Mutations in a minibinder against a bacterial DNA alkylation repair protein

The binder covers a largely helical surface of a bacterial DNA alkylation repair protein. Tryptophans and small aliphatic side chains offer nonpolar packing, several arginines offer positive charge, and a loop near the end of the chain exposes backbone groups for hydrogen bonding. All structures and binding outcomes described here are computed, not measured.

The target sequence is: MRWLRQQISDAAVQRWARRNDLWWRRAALVATTVLNTKSHGGQGDTARTLAIATLLVADSEDMIVKALSWGLRCLAPWDPHAVELFLAQHDENLAARVKREVRNKLETGLKNPPMRT

The starting binder, 92 residues long, is: MVKIKTREEAAKYLEKEMKRVDKKIKKLYEKSGGYFTRDEEEEYEKLEDAYAVLDFVQDLVKRSKLNEDGLEKINLQDLFEEVVEPSLEDVE

The two are predicted to dock like this:
């Protein structure tokens, strides 16, 4: 399924990910979450999600780091193996927060599981 | 279902719902004292995700007025039915 009933093209979202404007880069990642959320009609789309994530792996802006974590965590239930491979492939460039939160999601189902007692 | 005909209607609805979600987040913090159980963390993540989607849609609505990069043909009703309302289904 394309973005928002095909009103937004893949090319547009990829251009957003390359913009100097932080809002556009964040918007590209937020758009991927729609593809991976059942309530939004998403059925999981590994290829589109990881294409955008790859463009932004080295982005250090706090807002982008948070959105990248979110986008990968939305994909994780659909294709956990692909998300694990993505983390391994981009280990050197990914922010520690992204790796921690996504691994937590893969292992526990939560971004920030409660501390053990 | 919500009927949205204008960007002004969209912005007003989004502002109201974003405030409602933010209130729920604040109440969750007050109740837990910042030490979430697993159920509270799950609720917090749902509220945080809903807020982020609403914020994205609000900015999308603002930018579509400017006919920016792929947004000039956005149908507001479809955007609300496909994105906004589903994000609010889990917000009680």
């Amino acid at each position: 399924m394309r973005w928002l009933r095909q009103q937004i093209s893949d090319a547009a979202v990829q251009r957003w990910a390359r913009r100097n404007d932080l809002w556009w880069r964040r918007a590209a990642l937020v758009a991927t979450t729609v593809l991976n959320t059942k309530s939004h009609g998403g059925q999981g789309d590994t290829a589109r999600t990881l294409a955008i994530a790859t463009l932004l792996v080295a982005d250090s802006e706090d807002m982008i780091v948070k959105a990248l974590s979110w986008g990968l965590r939305c994909l994780a239930p659909w294709d956990p193996h692909a998300v694990e491979l993505f983390l391994a492939q981009h280990d050197e460039n990914l922010a520690a927060r992204v790796k921690r939160e996504v691994r937590n999601k893969l292992e526990t189902g939560l971004k920030n599981p409660p501390m053990r007692t | 279902m919500v009927k949205i005909k204008t960007r002004e209607e969209a912005a007003k609805y989004l502002e109201k719902e974003m405030k409602r979600v933010d209130k729920k987040i604040k109440k969750l913090y007050e109740k837990s004292g910042g030490y979430f159980t697993r159920d509270e963390e799950e609720e917090y993540e749902k509220l945080e995700d809903a807020y982020a989607v609403l914020d994205f849609v609000q900015d999308l609505v603002k930018r579509s007025k400017l006919n920016e990069d792929g947004l000039e043909k956005i149908n507001l009703q479809d955007l609300f039915e496909e994105v906004v309302e589903p994000s609010l289904e889990d917000v009680e």

The binder's second helix runs from target loop residues L110, K111 and N112, across W70, to W23. The binder loop that follows lies against target I8, W16 and W24, and the third helix meets target R5, S39 and H40. Each candidate carries binder mutations made in the working design, the best one up to that point.

The first candidate, E68M in the binder loop, registers a large fall in predicted affinity. The glutamate rests against target W24, whereas the methionine variant cannot be placed reliably on the target. Methionine ordinarily suits an aromatic neighbour, so that contact alone does not explain the loss.

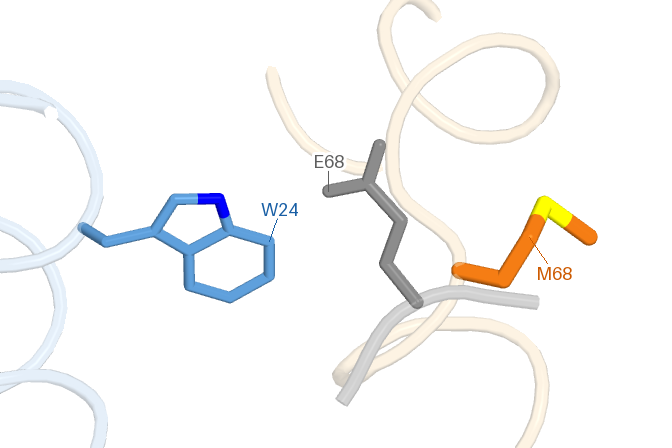
E68M beside target W24, with the old side chain gray, the new one orange and target residues blue. Each close-up shows one of several predicted models, with close polar atoms joined by dashes; the text counts only contacts that most of the models share.

Incorporating E82S in the third helix is predicted to raise affinity, and this becomes the working design. Serine gives up the salt bridge to target R5 but still lies against it. Elsewhere, hydrogen bonds appear from binder E45 to the target N112 backbone and from binder D90 to target S39. The smaller residue may let the binder settle into these interactions.

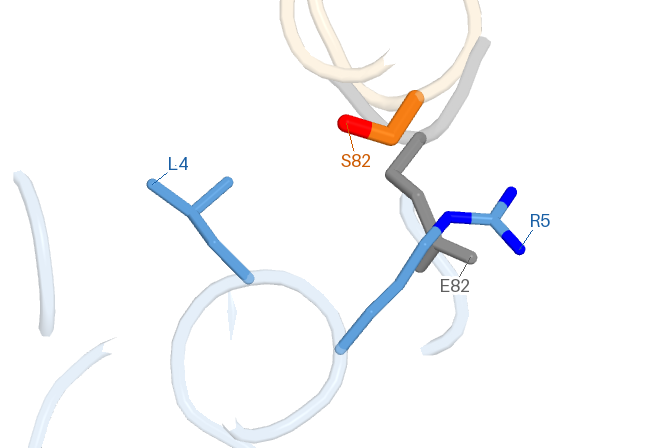
E82S with target L4 and R5.

With D59E, E68K and V83A, the binder is expected to hold the target less firmly. Position 59 stays against target W23, but K68 has no lasting partner, and A83 keeps its backbone hydrogen bond to target H40 while losing valine's packing on V34 and H40. Binder E45, K65 and D69 also lose contacts with target N112, W24 and R15, respectively. Reduced packing is a plausible cause, though no single mutation can be blamed.

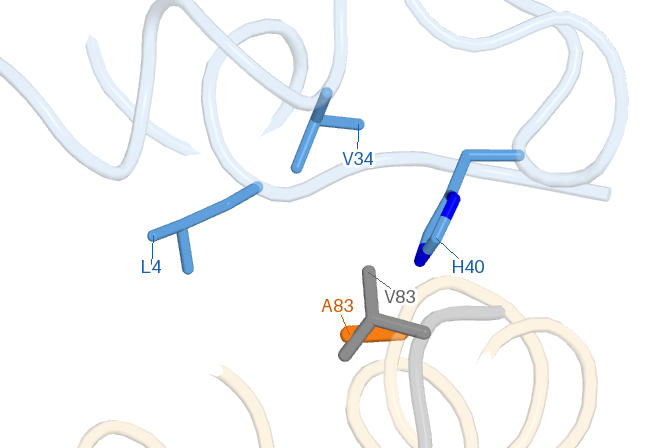
V83A with target L4, V34 and H40.

Predicted affinity for the candidate with R38N, D55W and L71Y goes down sharply. In the working design, R38 hydrogen bonds to the target T108 backbone, D55 pairs with target R26, and L71 nestles among target I8, W16 and W24. The mutations alter all three sites at once, and no dependable binding arrangement emerges.

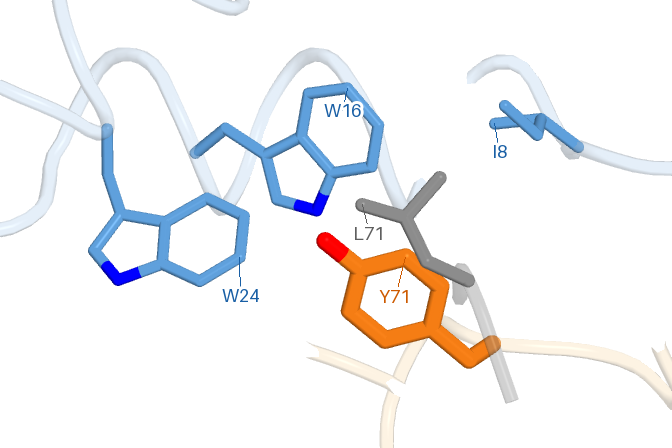
L71Y with target I8, W16 and W24.

The combination of D55K, L60F and L71H registers much weaker predicted binding, with no trustworthy placement. Lysine would bring a like charge toward target R26, phenylalanine adds bulk where binder L60 meets target W23, and histidine puts a polar ring in L71's nonpolar surroundings. Any of these could contribute.

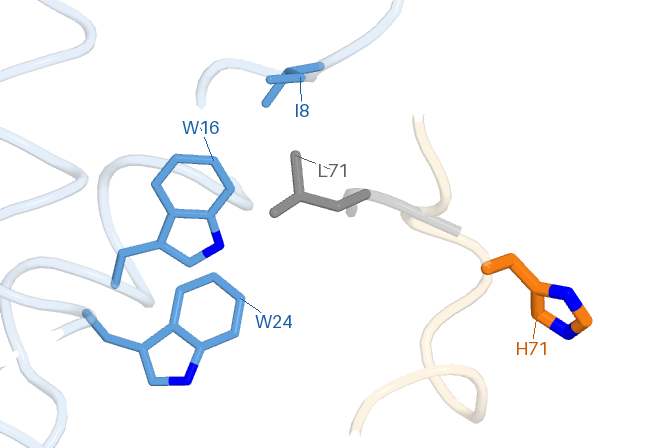
L71H laid onto the working design's pose, with target I8, W16 and W24.

Incorporating I74L in the binder loop is predicted to reduce affinity greatly. Isoleucine touches target Q7 and I8, while the leucine variant's position is uncertain. The side chains differ only in branching, so local shape may matter in this sequence context, but the contacts do not account for so large an effect.

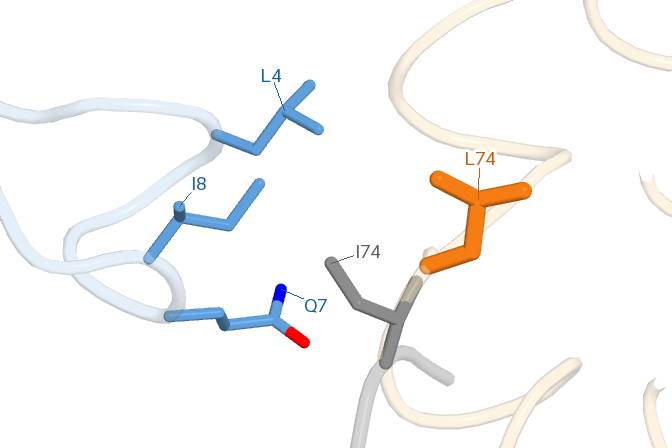
I74L laid onto the working design's pose, with target L4, Q7 and I8.

With E41Q in the second helix, the modelled binder holds the target more firmly, and the mutation joins E82S in the working design. Glutamine retains the packing against target L110 and N112, reaches P114 and hydrogen bonds to the N112 backbone. Binder E42 also comes against target L110. Unlike a carboxylate, an amide can donate a hydrogen bond, which may suit this loop better.

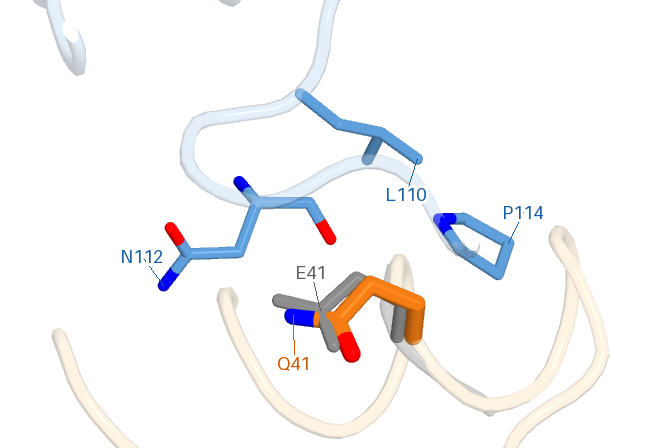
E41Q with target L110, N112 and P114.

Predicted affinity for the candidate with E45L, E48W and F56I drops steeply, and its binding geometry is unresolved. Binder E45 hydrogen bonds to the backbone of target K111 and N112, E48 pairs with K111, and F56 covers target W23, A27 and V30. Removing both carboxylates and the broad ring probably undermines these second-helix interactions, though the effects cannot be separated.

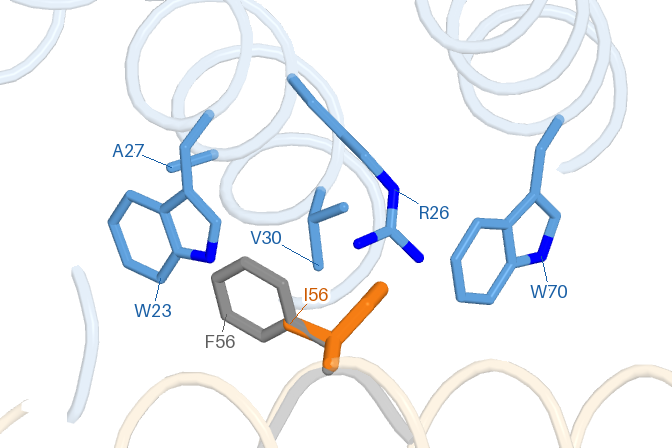
F56I laid onto the working design's pose, with target W23, R26, A27, V30 and W70.

K65Y in the binder loop registers essentially level predicted affinity and is not kept. Lysine only grazes target W24, and tyrosine finds no steady contact, so there appears to be little to lose here.

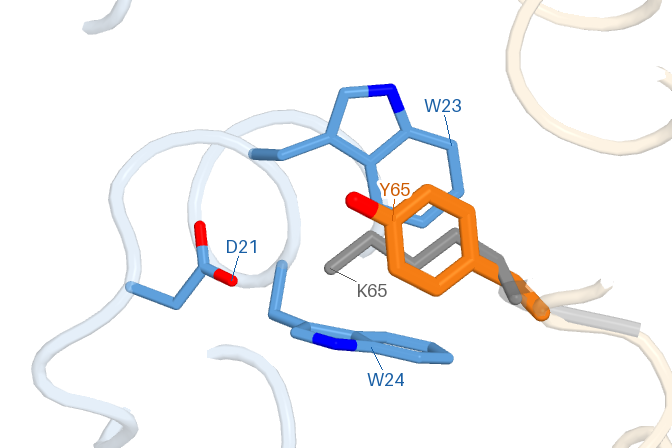
K65Y with target D21, W23 and W24.

Incorporating R63Y in the second helix is expected to weaken binding severely. Arginine lies against target W23, and in the starting design it also pairs with target D21. The tyrosine variant has no reliable placement, perhaps because a rigid, neutral ring cannot replace a flexible cation beside tryptophan.

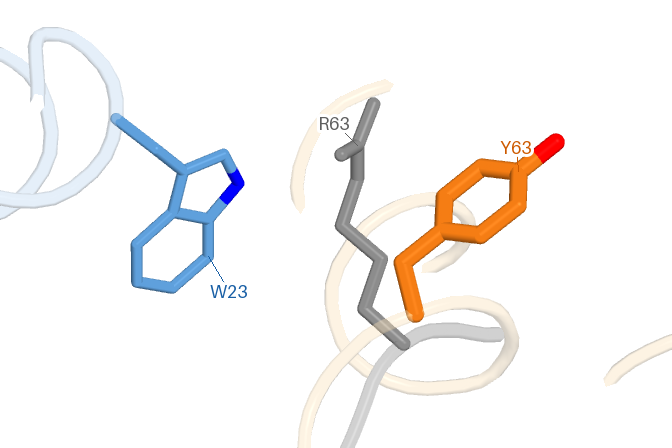
R63Y laid onto the working design's pose, with target W23.

With E45D, the binder is predicted to hold the target far less firmly. Glutamate packs against target L110 and K111 and hydrogen bonds to the K111 and N112 backbone, whereas aspartate merely brushes L110 and K111. Binder Q41, E42 and F56 also lose packing with target P114, L110 and W23, respectively. Since the charge is unchanged, the likely cause is reach: aspartate is one methylene shorter.

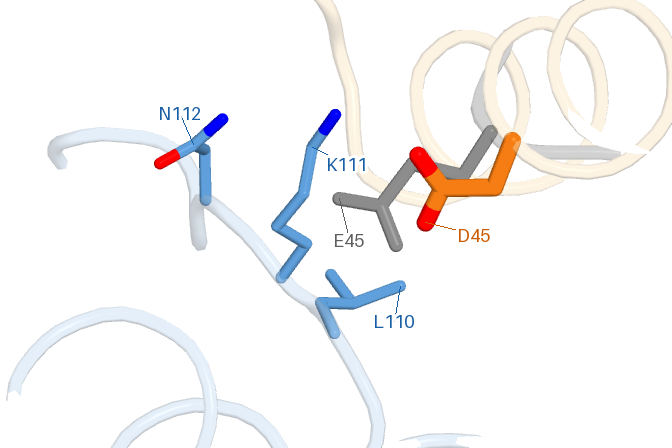
E45D with target L110, K111 and N112.

Predicted affinity for the K65E candidate stays about the same, and the working design stands. The faint contact with target W24 disappears, as does the packing of binder L71 on target I8. Tolerance of a reversed charge suggests that position 65 contributes little.

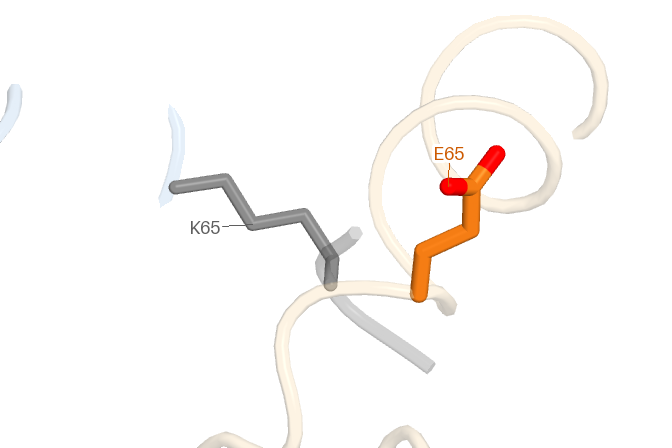
K65E, with the old binder laid onto the new pose and no target residue near enough to draw.

V83D in the third helix registers a large predicted loss of affinity. Valine sits against target H40, and the aspartate variant finds no convincing position. The cost of stripping water from a carboxylate at a packing site is a possible reason.

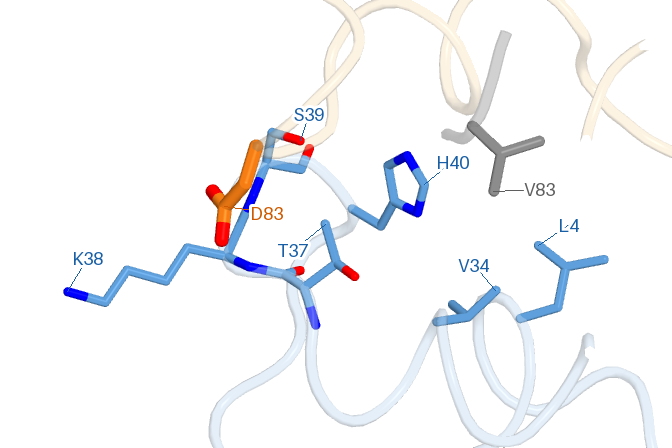
V83D laid onto the working design's pose, with target residues including V34, S39 and H40.

Incorporating S82D is predicted to leave affinity about unchanged, so serine stays. In the working design, serine only skims target L4, R5, S39 and H40. Aspartate packs against R5 and restores a salt bridge, while binder L71 loses contact with target I8. Taken with E82S, this suggests that an ion pair here brings no net benefit.

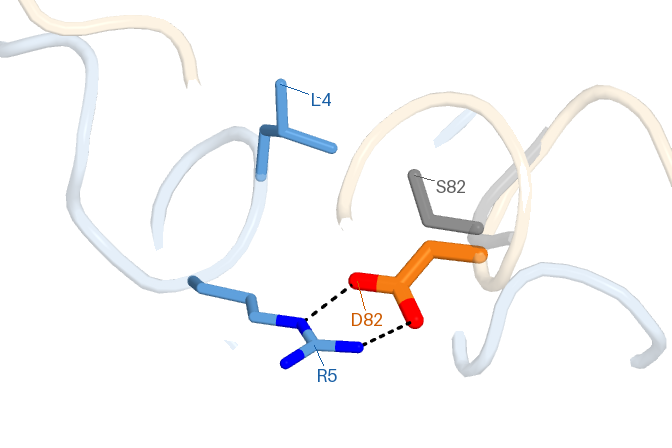
S82D with target L4 and R5.

With A52N, D59F and I74L, the modelled binder holds the target more firmly, and all three enter the working design. N52 lies on target W70 as alanine does, and L74 trades packing on target I8 for a glancing touch of Q7. Where D59 meets only target W23, F59 spans W23, W24 and A27. Binder F56 and L60 leave W23, the former gaining target A31 and the latter W16 and W24, while binder D69 loses its salt bridge to target R15.

An aromatic ring among tryptophans is a plausible source of the gain, but no candidate isolates it. I74L is strongly unfavourable alone in an earlier working design, so its effect appears to depend on the surrounding sequence.

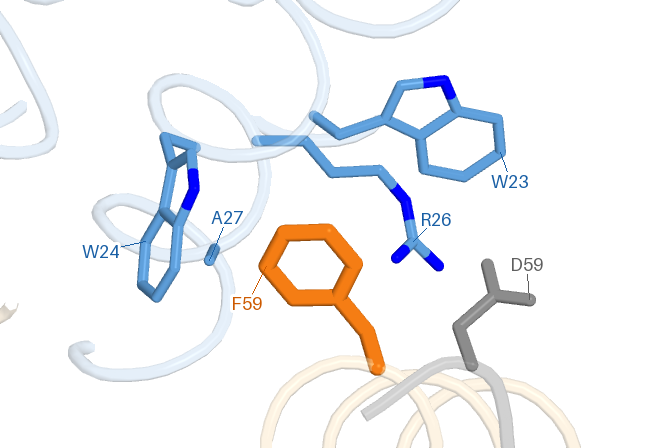
D59F with target W23, W24, R26 and A27.

Predicted affinity for the P86A candidate goes down. Alanine, like proline, rests on target S39, and binder F56 gains contact with target L4, so the contacts do not explain the decline. Proline may help shape the third helix.

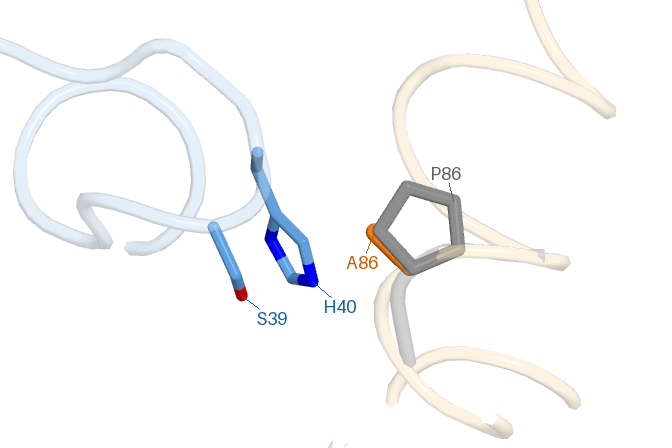
P86A with target S39 and H40.

The combination of N52E, L74Q and D90Q registers lower predicted affinity. E52 stays on target W70 and adds a salt bridge to R26, while Q74, like leucine, scarcely reaches target Q7. Q90 loses aspartate's hydrogen bond to target S39. That loss may outweigh the new ion pair, although the individual contributions are unknown.

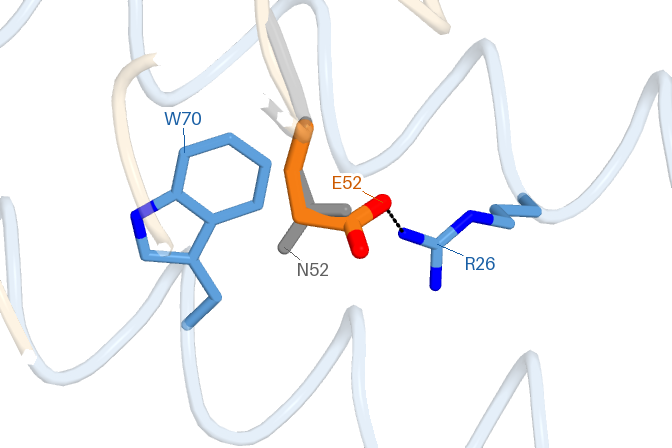
N52E with target R26 and W70.

The best design overall carries E41Q, A52N, D59F, I74L and E82S. It is predicted to bind far better than the starting binder, with a confidently modelled interface.

Its sequence is: MVKIKTREEAAKYLEKEMKRVDKKIKKLYEKSGGYFTRDEQEEYEKLEDAYNVLDFVQFLVKRSKLNEDGLEKLNLQDLFESVVEPSLEDVE

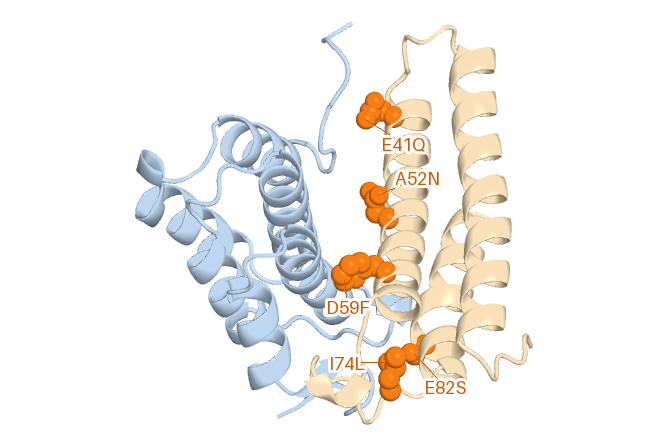
The final complex, with the target pale blue, the binder pale orange and side chains that differ from the start as orange spheres.

Against this target, the predictions favour polar side chains of the right length at the loop around target K111: an amide at binder position 41 and glutamate at 45, supported by R38 and E48. Along the same helix, binder D49, N52 and V53 cover target W70. The nonpolar patch around target W16, W23, W24 and A27 is best served by binder phenylalanines at 56 and 59 and leucines at 60 and 71, though these positions are varied only in combinations. In the third helix, the predictions favour serine or aspartate at 82, valine at 83 and proline at 86, with S87 and D90 hydrogen bonding to target H40 and S39.

Binder position 65 tolerates change. The predictions weigh against shortening E45, placing an acid at 83, or introducing tyrosine at 63 or methionine at 68, and leucine at 74 calls for attention to context. Overall they favour broad packing on the tryptophans and hydrogen bonds to the target loop's backbone over additional salt bridges.